Side-chain edits in a nanobody modelled against a Vibrio glycerol dehydratase reactivase subunit

A binder at this site has to cover nonpolar side chains while also accommodating polar backbone groups and nearby charges, which are costly to take out of water without a partner. The target is a Vibrio protein of the glycerol dehydratase reactivase beta/small subunit family, and the sequence used may be a single domain of it. The site spans strand, loop and helix. Every structure and every statement about binding here comes from computation, with no experimental measurement behind it.

Target sequence: MINASENSPCIYLWHTTATLLDRWLPVLHGIEEEGIPVKTSHRANYELNANASEAARLSALGVGIACDETTVVLQQKNLDQNHPLFRITNSETTSYKELKVLGHNAARLVKGLPFK

Starting nanobody (VHH) sequence: QVQLVESGGGLVQAGGSLRLSCAASGRTSSINAIGWFRQAPGKEREIVGAIFWPIRYTYYADSVRGRVTISRDYAQNTVYLQMNSLKPEDTAVYYCAALDPSGTYNPLSISSYDYWGQGTQVTVSS

Predicted structure:
Amino acid sequence: MINASENSPCIYLWHTTATLLDRWLPVLHGIEEEGIPVKTSHRANYELNANASEAARLSALGVGIACDETTVVLQQKNLDQNHPLFRITNSETTSYKELKVLGHNAARLVKGLPFK
Amino acid sequence: QVQLVESGGGLVQAGGSLRLSCAASGRTSSINAIGWFRQAPGKEREIVGAIFWPIRYTYYADSVRGRVTISRDYAQNTVYLQMNSLKPEDTAVYYCAALDPSGTYNPLSISSYDYWGQGTQVTVSS
Repeated sequence: MINASENSPCIYLWHTTATLLDRWLPVLHGIEEEGIPVKTSHRANYELNANASEAARLSALGVGIACDETTVVLQQKNLDQNHPLFRITNSETTSYKELKVLGHNAARLVKGLPFK
Repeated sequence: QVQLVESGGGLVQAGGSLRLSCAASGRTSSINAIGWFRQAPGKEREIVGAIFWPIRYTYYADSVRGRVTISRDYAQNTVYLQMNSLKPEDTAVYYCAALDPSGTYNPLSISSYDYWGQGTQVTVSS
């Protein structure tokens, strides 16, 4: 029963850092609040637009996220890898709320709902 | 490099409807999103909603959700804002703006929008 859900379709979030940085946890919180599964993985390649596009194409839900130390990118599988939907650098003005909304909107892409 | 021209504003009674148009021209091929914004007298400019190119996803601010619809005519390169059930507090100058992605950007943030139209006045009488 539990093992059947391990292969469930999910949004992929790939991070170039060895572990996912705490600054990106609000993105996961937003996805979780929408009820969509997300799987995180380390990928050493630091080309974020390419990573987000590939994550989106490998995701059965068609949505991929890539992040490094400062920047998070949200992408949908059918879009040009050079022009992702969102590319947000975490500056001192980037809030928890803004990053959580990004997570909500990743899930809303899956659901076909308008962005929040 | 991108020119935006709003039209369709005017005077309407409360409860009425109005459709605004935003005609885009110039180098529009890289535009990521078109947003509608408004500024009431003495207030800061605020987002009304946005439409994303090319997947046609939309965003609406809470204050207008359920009363407005944003759509696009690809053949005319025009974005529309359909506003229904208008209230006096909807009185404002309405602007369309275009986001040309470079570096960092968030289509839900006014600071990410690069090109702006001149605005069109909407006045809702009680």

Residues are numbered sequentially along each chain, not by an antibody scheme. In the starting model, the binder's CDR3 lies along the target strand carrying F86 and R87, while its CDR2 meets target L79, L85, L109 and the end of the chain around F115. All edits are in the binder. A script chooses each one and applies it to the parent sequence, meaning the best design up to that point.

With T104V, in CDR3, predicted affinity falls sharply. In the parent sequence, the binder's threonine hydrogen-bonds to the backbone of target R87 and T89. Valine is about the same size but has a methyl in place of the hydroxyl, so its side chain cannot make such bonds. The variant cannot be placed reliably on the target, which leaves its contacts unknown. Loss of the hydroxyl may matter in this particular parent, but that is an inference. The edit is dropped.

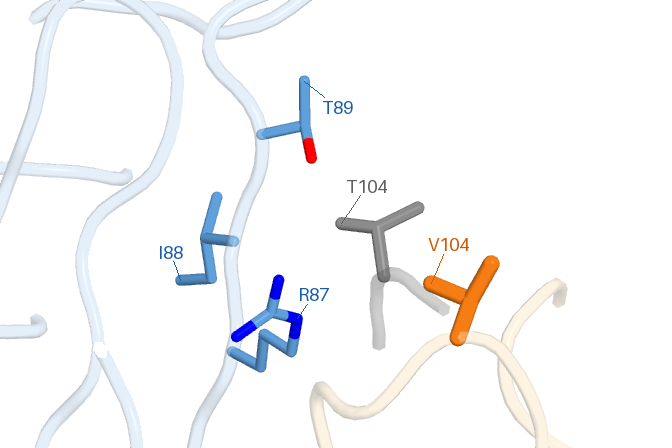
T104V, laid onto the earlier design's pose, is shown by target R87, I88 and T89, with the old side chain gray, the new one orange and target residues blue. Each close-up shows one of several predicted models, with close polar atoms joined by dashes; the text counts only contacts that most of the models share.

S109K, further along CDR3, brings a large rise in predicted affinity. The binder's serine has no lasting contact with the target, whereas lysine forms a salt bridge with target E98, a helix residue that already hydrogen-bonds to binder N106. Binder Y105 also comes to rest against target P84. The likely explanation is that a long, positively charged side chain reaches a carboxylate that serine cannot, adding an attraction without giving up a contact. This design becomes the parent sequence.

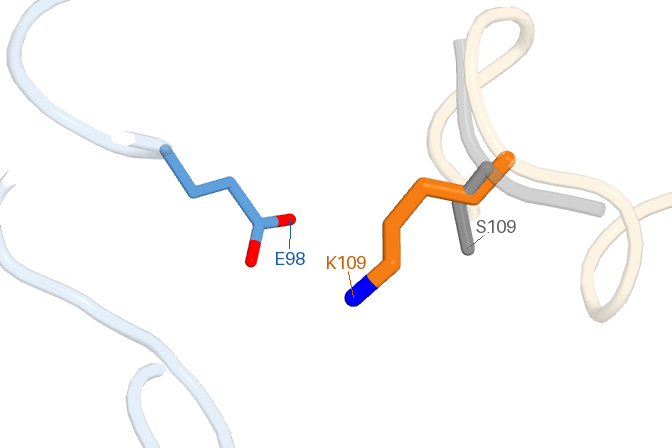
S109K is shown with target E98.

Predicted affinity falls steeply with P107I. The binder's proline sits in CDR3 against the ring of target F86, and the isoleucine variant yields no trustworthy model of the complex. Isoleucine is also nonpolar, so hydrophobic character alone does not seem to be enough. Proline restricts the backbone and may hold the loop in a shape that fits around F86, or the branched replacement may simply fit poorly. Proline stays.

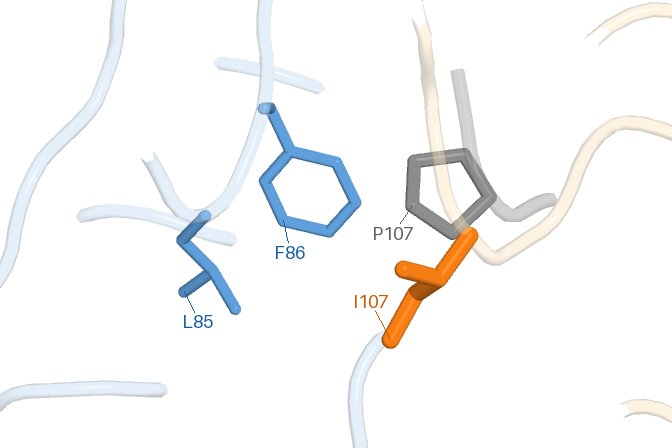
P107I is shown with target L85 and F86.

The neighbouring edit, L108F, also produces a large fall in predicted affinity. Binder L108 is another of the side chains touching target F86, and with phenylalanine in its place the binding mode is too uncertain to read. Two aromatic rings can pair well, but only when there is room for a suitable geometry. A larger, flat side chain may not fit the space that leucine occupies. The edit is not kept.

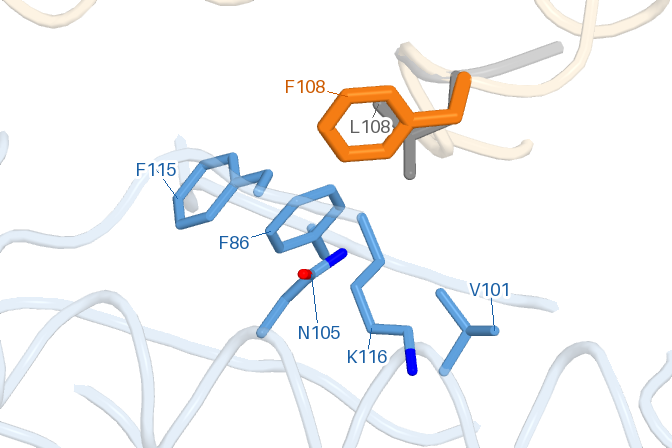
L108F is shown with target F86, V101, N105, F115 and K116.

For Y105F, predicted affinity falls a long way. The binder's tyrosine, in CDR3, lies against target P84, F86 and R87, hydrogen-bonds to the backbone of P84, and pairs its own backbone with that of R87. Phenylalanine retains the ring and lacks only the hydroxyl. The bond to P84 may help settle the loop in this parent, but no dependable placement emerges for the variant, so the cause remains open. Tyrosine is retained.

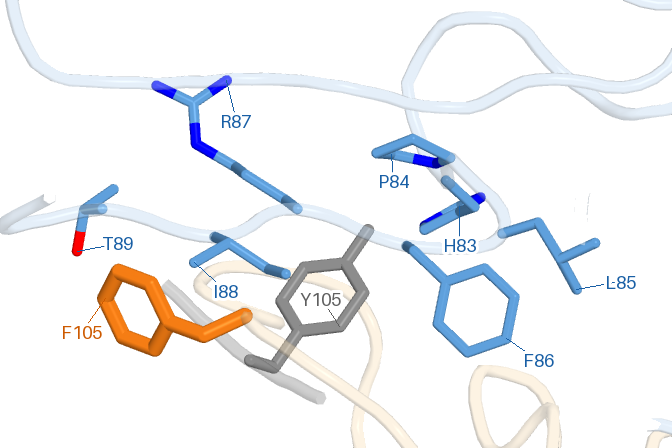
Y105F is shown with the target stretch from H83 to T89.

Y105V, at the same position, gives a fall in predicted affinity, though a more moderate one. Valine still touches target F86 and R87 and preserves the backbone pairing with R87, which needs no particular side-chain group. It loses both the hydrogen bond and the nonpolar contact with target P84, presumably because it is too short to reach. The contacts do not explain why this more drastic change fares better than phenylalanine. The parent sequence is unchanged.

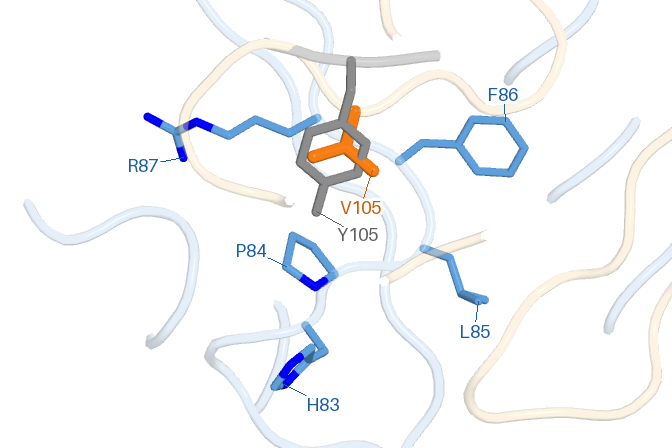
Y105V is shown with target H83, P84, L85, F86 and R87.

With Y57Q, in CDR2, predicted affinity rises substantially. In the parent sequence, the tyrosine hydrogen-bonds to the backbone of target L109 and G112 and lies against those residues and F115. Glutamine keeps in touch with target L109 and F115 but bonds to the backbone of target L113 instead. Elsewhere, binder I55 gains contact with target Q76 and binder L108 with target F115, while binder N32 loses its bond to target P84 and binder F52 leaves target F86.

A slimmer, flexible side chain whose amide can both donate and accept hydrogen bonds plausibly suits this stretch of backbone better than a rigid ring. Because contacts shift across the interface, the gain cannot be assigned to the L113 bond alone. The parent sequence now carries S109K+Y57Q.

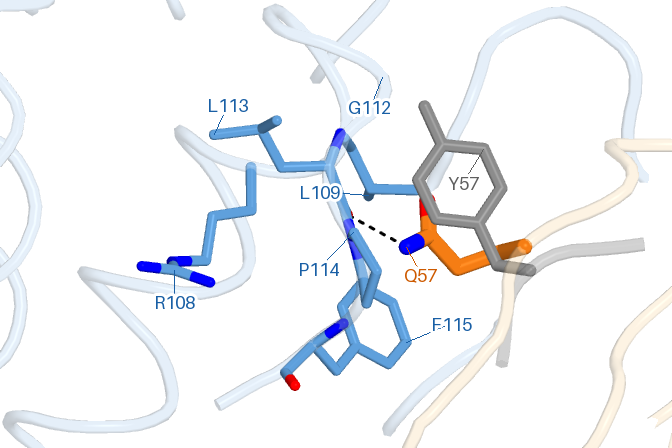
Y57Q is shown with target R108, L109, G112, L113, P114 and F115.

When T104V is applied to this parent, predicted affinity holds about level. Here the binder's threonine touches target I88 and T89 and hydrogen-bonds to T89, a different arrangement from that in the starting model. Valine gives up the bond and rests against target R87 and T89. The hydroxyl therefore appears dispensable in this setting, perhaps because S109K and Y57Q secure the complex elsewhere. The same edit can behave very differently in different parents. With no gain, it is not adopted.

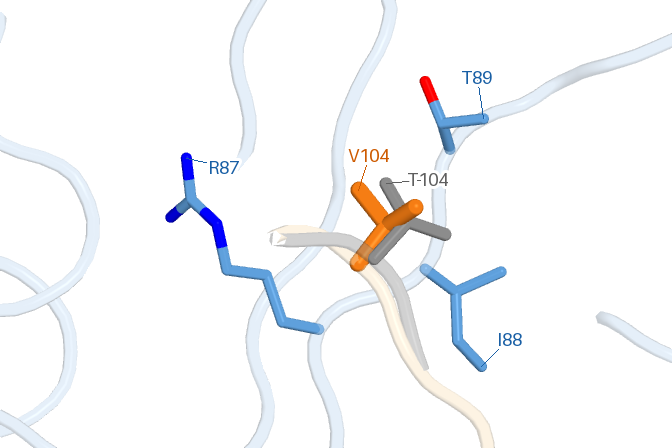
T104V is shown with target R87, I88 and T89.

D100E leaves predicted affinity essentially unchanged. Neither aspartate nor glutamate at this CDR3 position makes a sustained contact with the target. The edit preserves the negative charge and lengthens the side chain by a methylene group, which apparently brings no partner within reach. The parent sequence keeps aspartate.

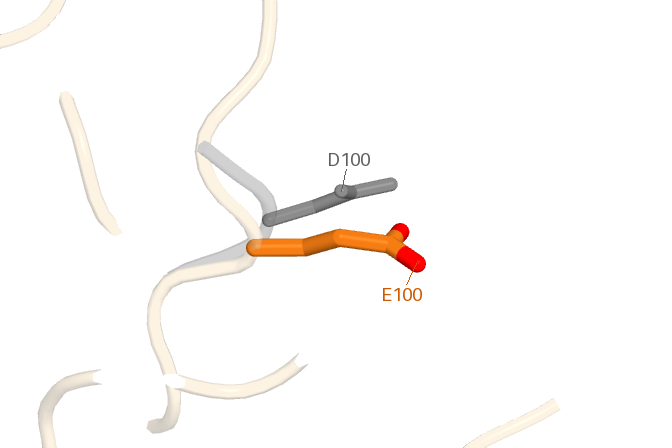
D100E is shown alone, as no target residue is close enough to be drawn.

A large fall in predicted affinity follows Y59N, in CDR2. The binder's tyrosine lies against target F115 and K116, where its ring can cover both an aromatic side chain and the hydrocarbon part of a lysine. Asparagine loses that packing and makes a hydrogen bond to the backbone of F115, and binder N32 recovers its bond to target P84. These polar gains seem too small to repay the lost surface. Exchanging tyrosine for an amide, favorable at binder position 57, is thus no general rule for this loop. The edit is discarded.

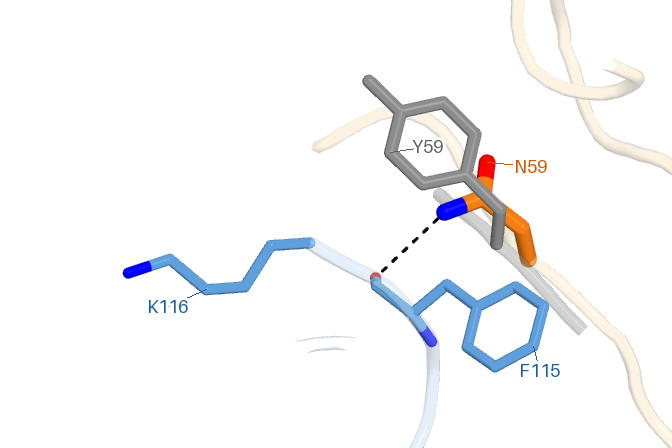
Y59N is shown with target F115 and K116.

F52Q, also in CDR2, makes predicted affinity fall heavily. The binder's phenylalanine spans target L85 and F115, linking the strand to the end of the target chain. Glutamine still touches L85 and adds a hydrogen bond to its backbone, but no longer reaches F115. As with Y59N, a new backbone bond accompanies lost packing against F115, which suggests that nonpolar coverage is worth more at these positions. Phenylalanine remains.

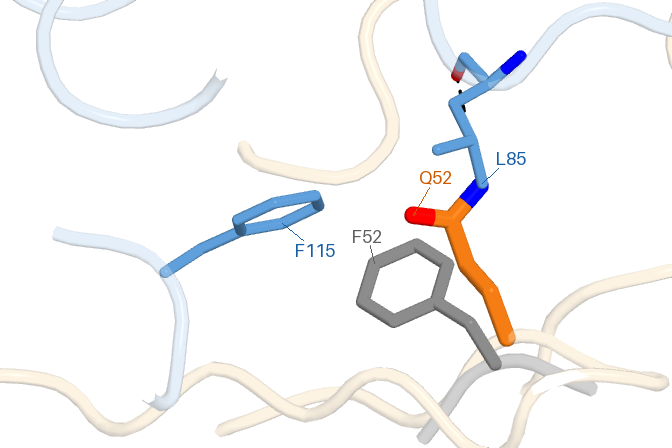
F52Q is shown with target L85 and F115.

Predicted affinity rises with P54K. The binder's proline, in CDR2, sits against target L79, whereas lysine only grazes that residue and forms no salt bridge. The other changes are indirect. Binder N32, in CDR1, bonds to the backbone of target P84 and L85, and binder F52 returns to target F86. In exchange, binder I55 leaves target Q76, binder L108 leaves target F115, and the backbone of binder G103 loses its bond to target R87.

The lysine's own contacts do not account for the rise. Removing proline may let CDR2 relax and the binder reseat itself, so the result is no evidence that positive charge is needed here. The parent sequence becomes S109K+Y57Q+P54K.

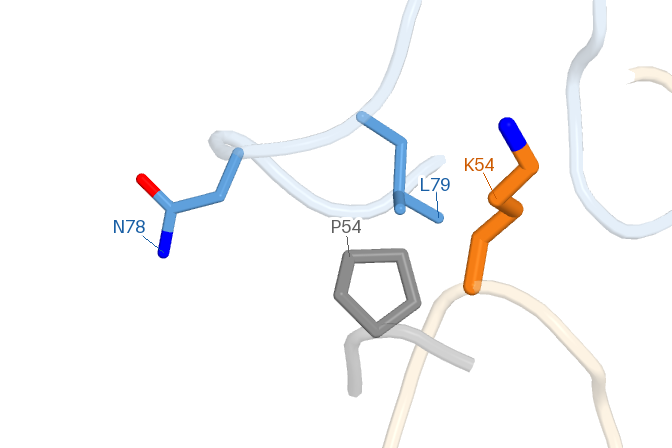
P54K is shown with target N78 and L79.

T104A makes little difference to predicted affinity. The binder's threonine again touches target I88 and T89 and bonds to T89, while alanine has only marginal contact with target R87 and T89. Together with the neutral valine result, this suggests that neither the hydroxyl nor the bulk at this position contributes much in the improved parents. Threonine is left in place.

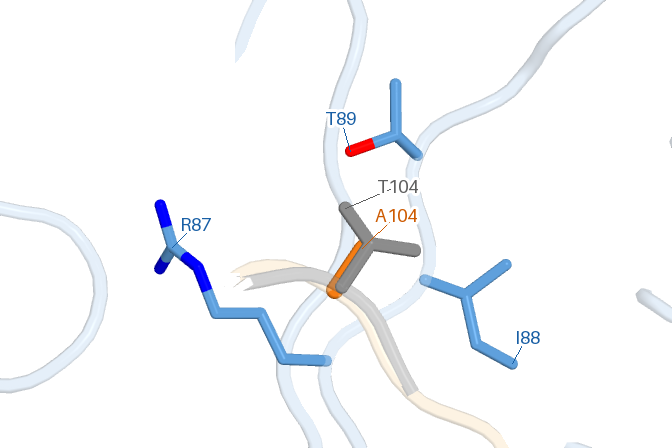
T104A is shown with target R87, I88 and T89.

In this parent sequence, Y105V causes a large fall in predicted affinity. As before, valine keeps contact with target F86 and R87 and the backbone pairing with R87, but loses hold of target P84. This time the losses spread: binder N32 no longer bonds to target L85, and binder T104 stops packing against target I88 and T89. The large side chain may therefore help position its neighbours as well as cover the strand. The edit is rejected.

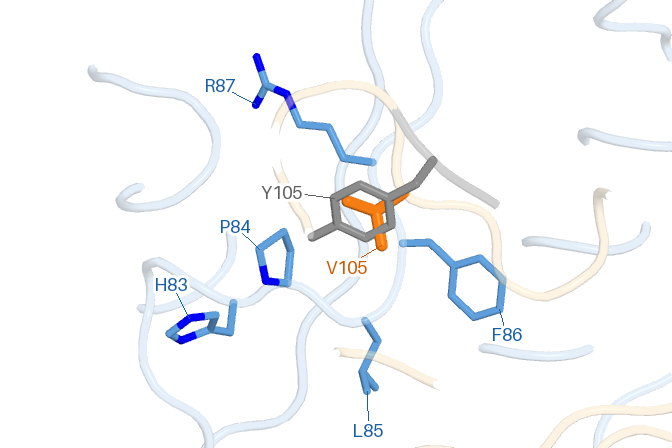
Y105V is shown with target H83, P84, L85, F86 and R87.

With Y105F in the same parent, predicted affinity stays about the same. Phenylalanine lacks the hydrogen bond to target P84, yet still covers target P84, F86 and R87, adds contact with target L85 and keeps the backbone pairing. Binder P101 loses contact with target H83. Set against valine, this points to the ring as the important feature here. The hydroxyl's value appears to depend on the rest of the binder, given the steep fall with the same edit earlier. Tyrosine is kept.

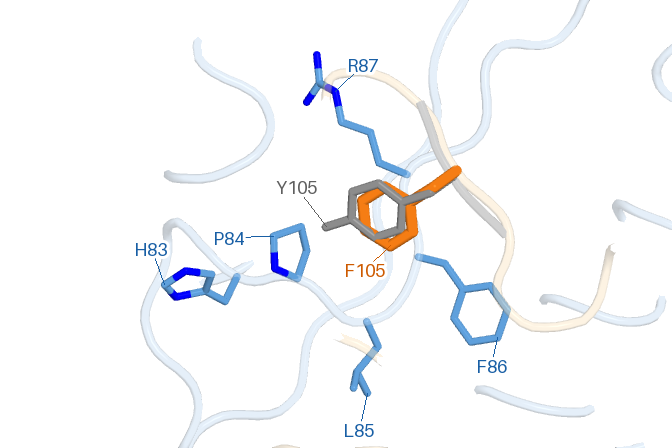
Y105F is shown with target H83, P84, L85, F86 and R87.

The best design overall is P54K+Y57Q+S109K. Its predicted affinity is far above that of the starting nanobody, and its interface is modelled with confidence.

Final sequence: QVQLVESGGGLVQAGGSLRLSCAASGRTSSINAIGWFRQAPGKEREIVGAIFWKIRQTYYADSVRGRVTISRDYAQNTVYLQMNSLKPEDTAVYYCAALDPSGTYNPLKISSYDYWGQGTQVTVSS

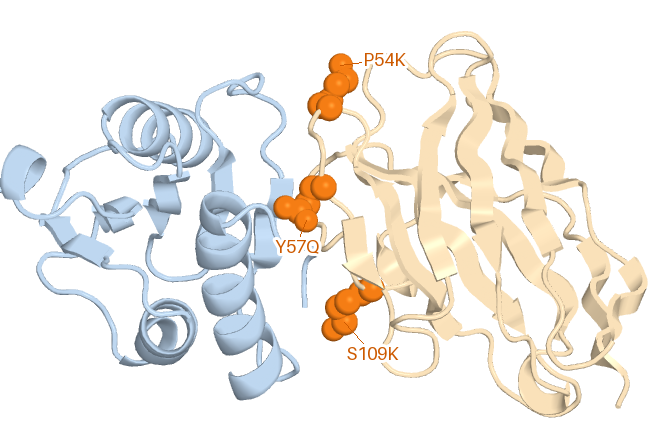
The whole final complex is shown with the target pale blue, the binder pale orange and the side chains that differ from the start as orange spheres.

The predictions favor a binder that covers target F86 and F115 with well-fitted nonpolar side chains. That means aromatic rings at binder positions 52, 59 and 105, with proline at 107 and leucine at 108 against F86. Around this core, they favor lysine at binder position 109 to pair with target E98, and glutamine at 57, which in the final model bonds to the backbone of target L113 and F115. Lysine is preferred to proline at binder position 54, probably for indirect reasons. Backbone pairing of binder Y105 with target R87 and binder T58 with target F115, and the bond from binder N106 to target E98, are present in both the starting and final models, though their contributions are not tested separately.

Binder position 100 tolerates either acidic residue, and in the improved parents position 104 accepts valine or alanine and position 105 can accept phenylalanine, all without predicted gain. The models argue against trading the rings at 52 and 59 for amides, shrinking 105 to valine, placing isoleucine at 107 or phenylalanine at 108, and assuming that a hydroxyl dispensable in one parent sequence is dispensable in another.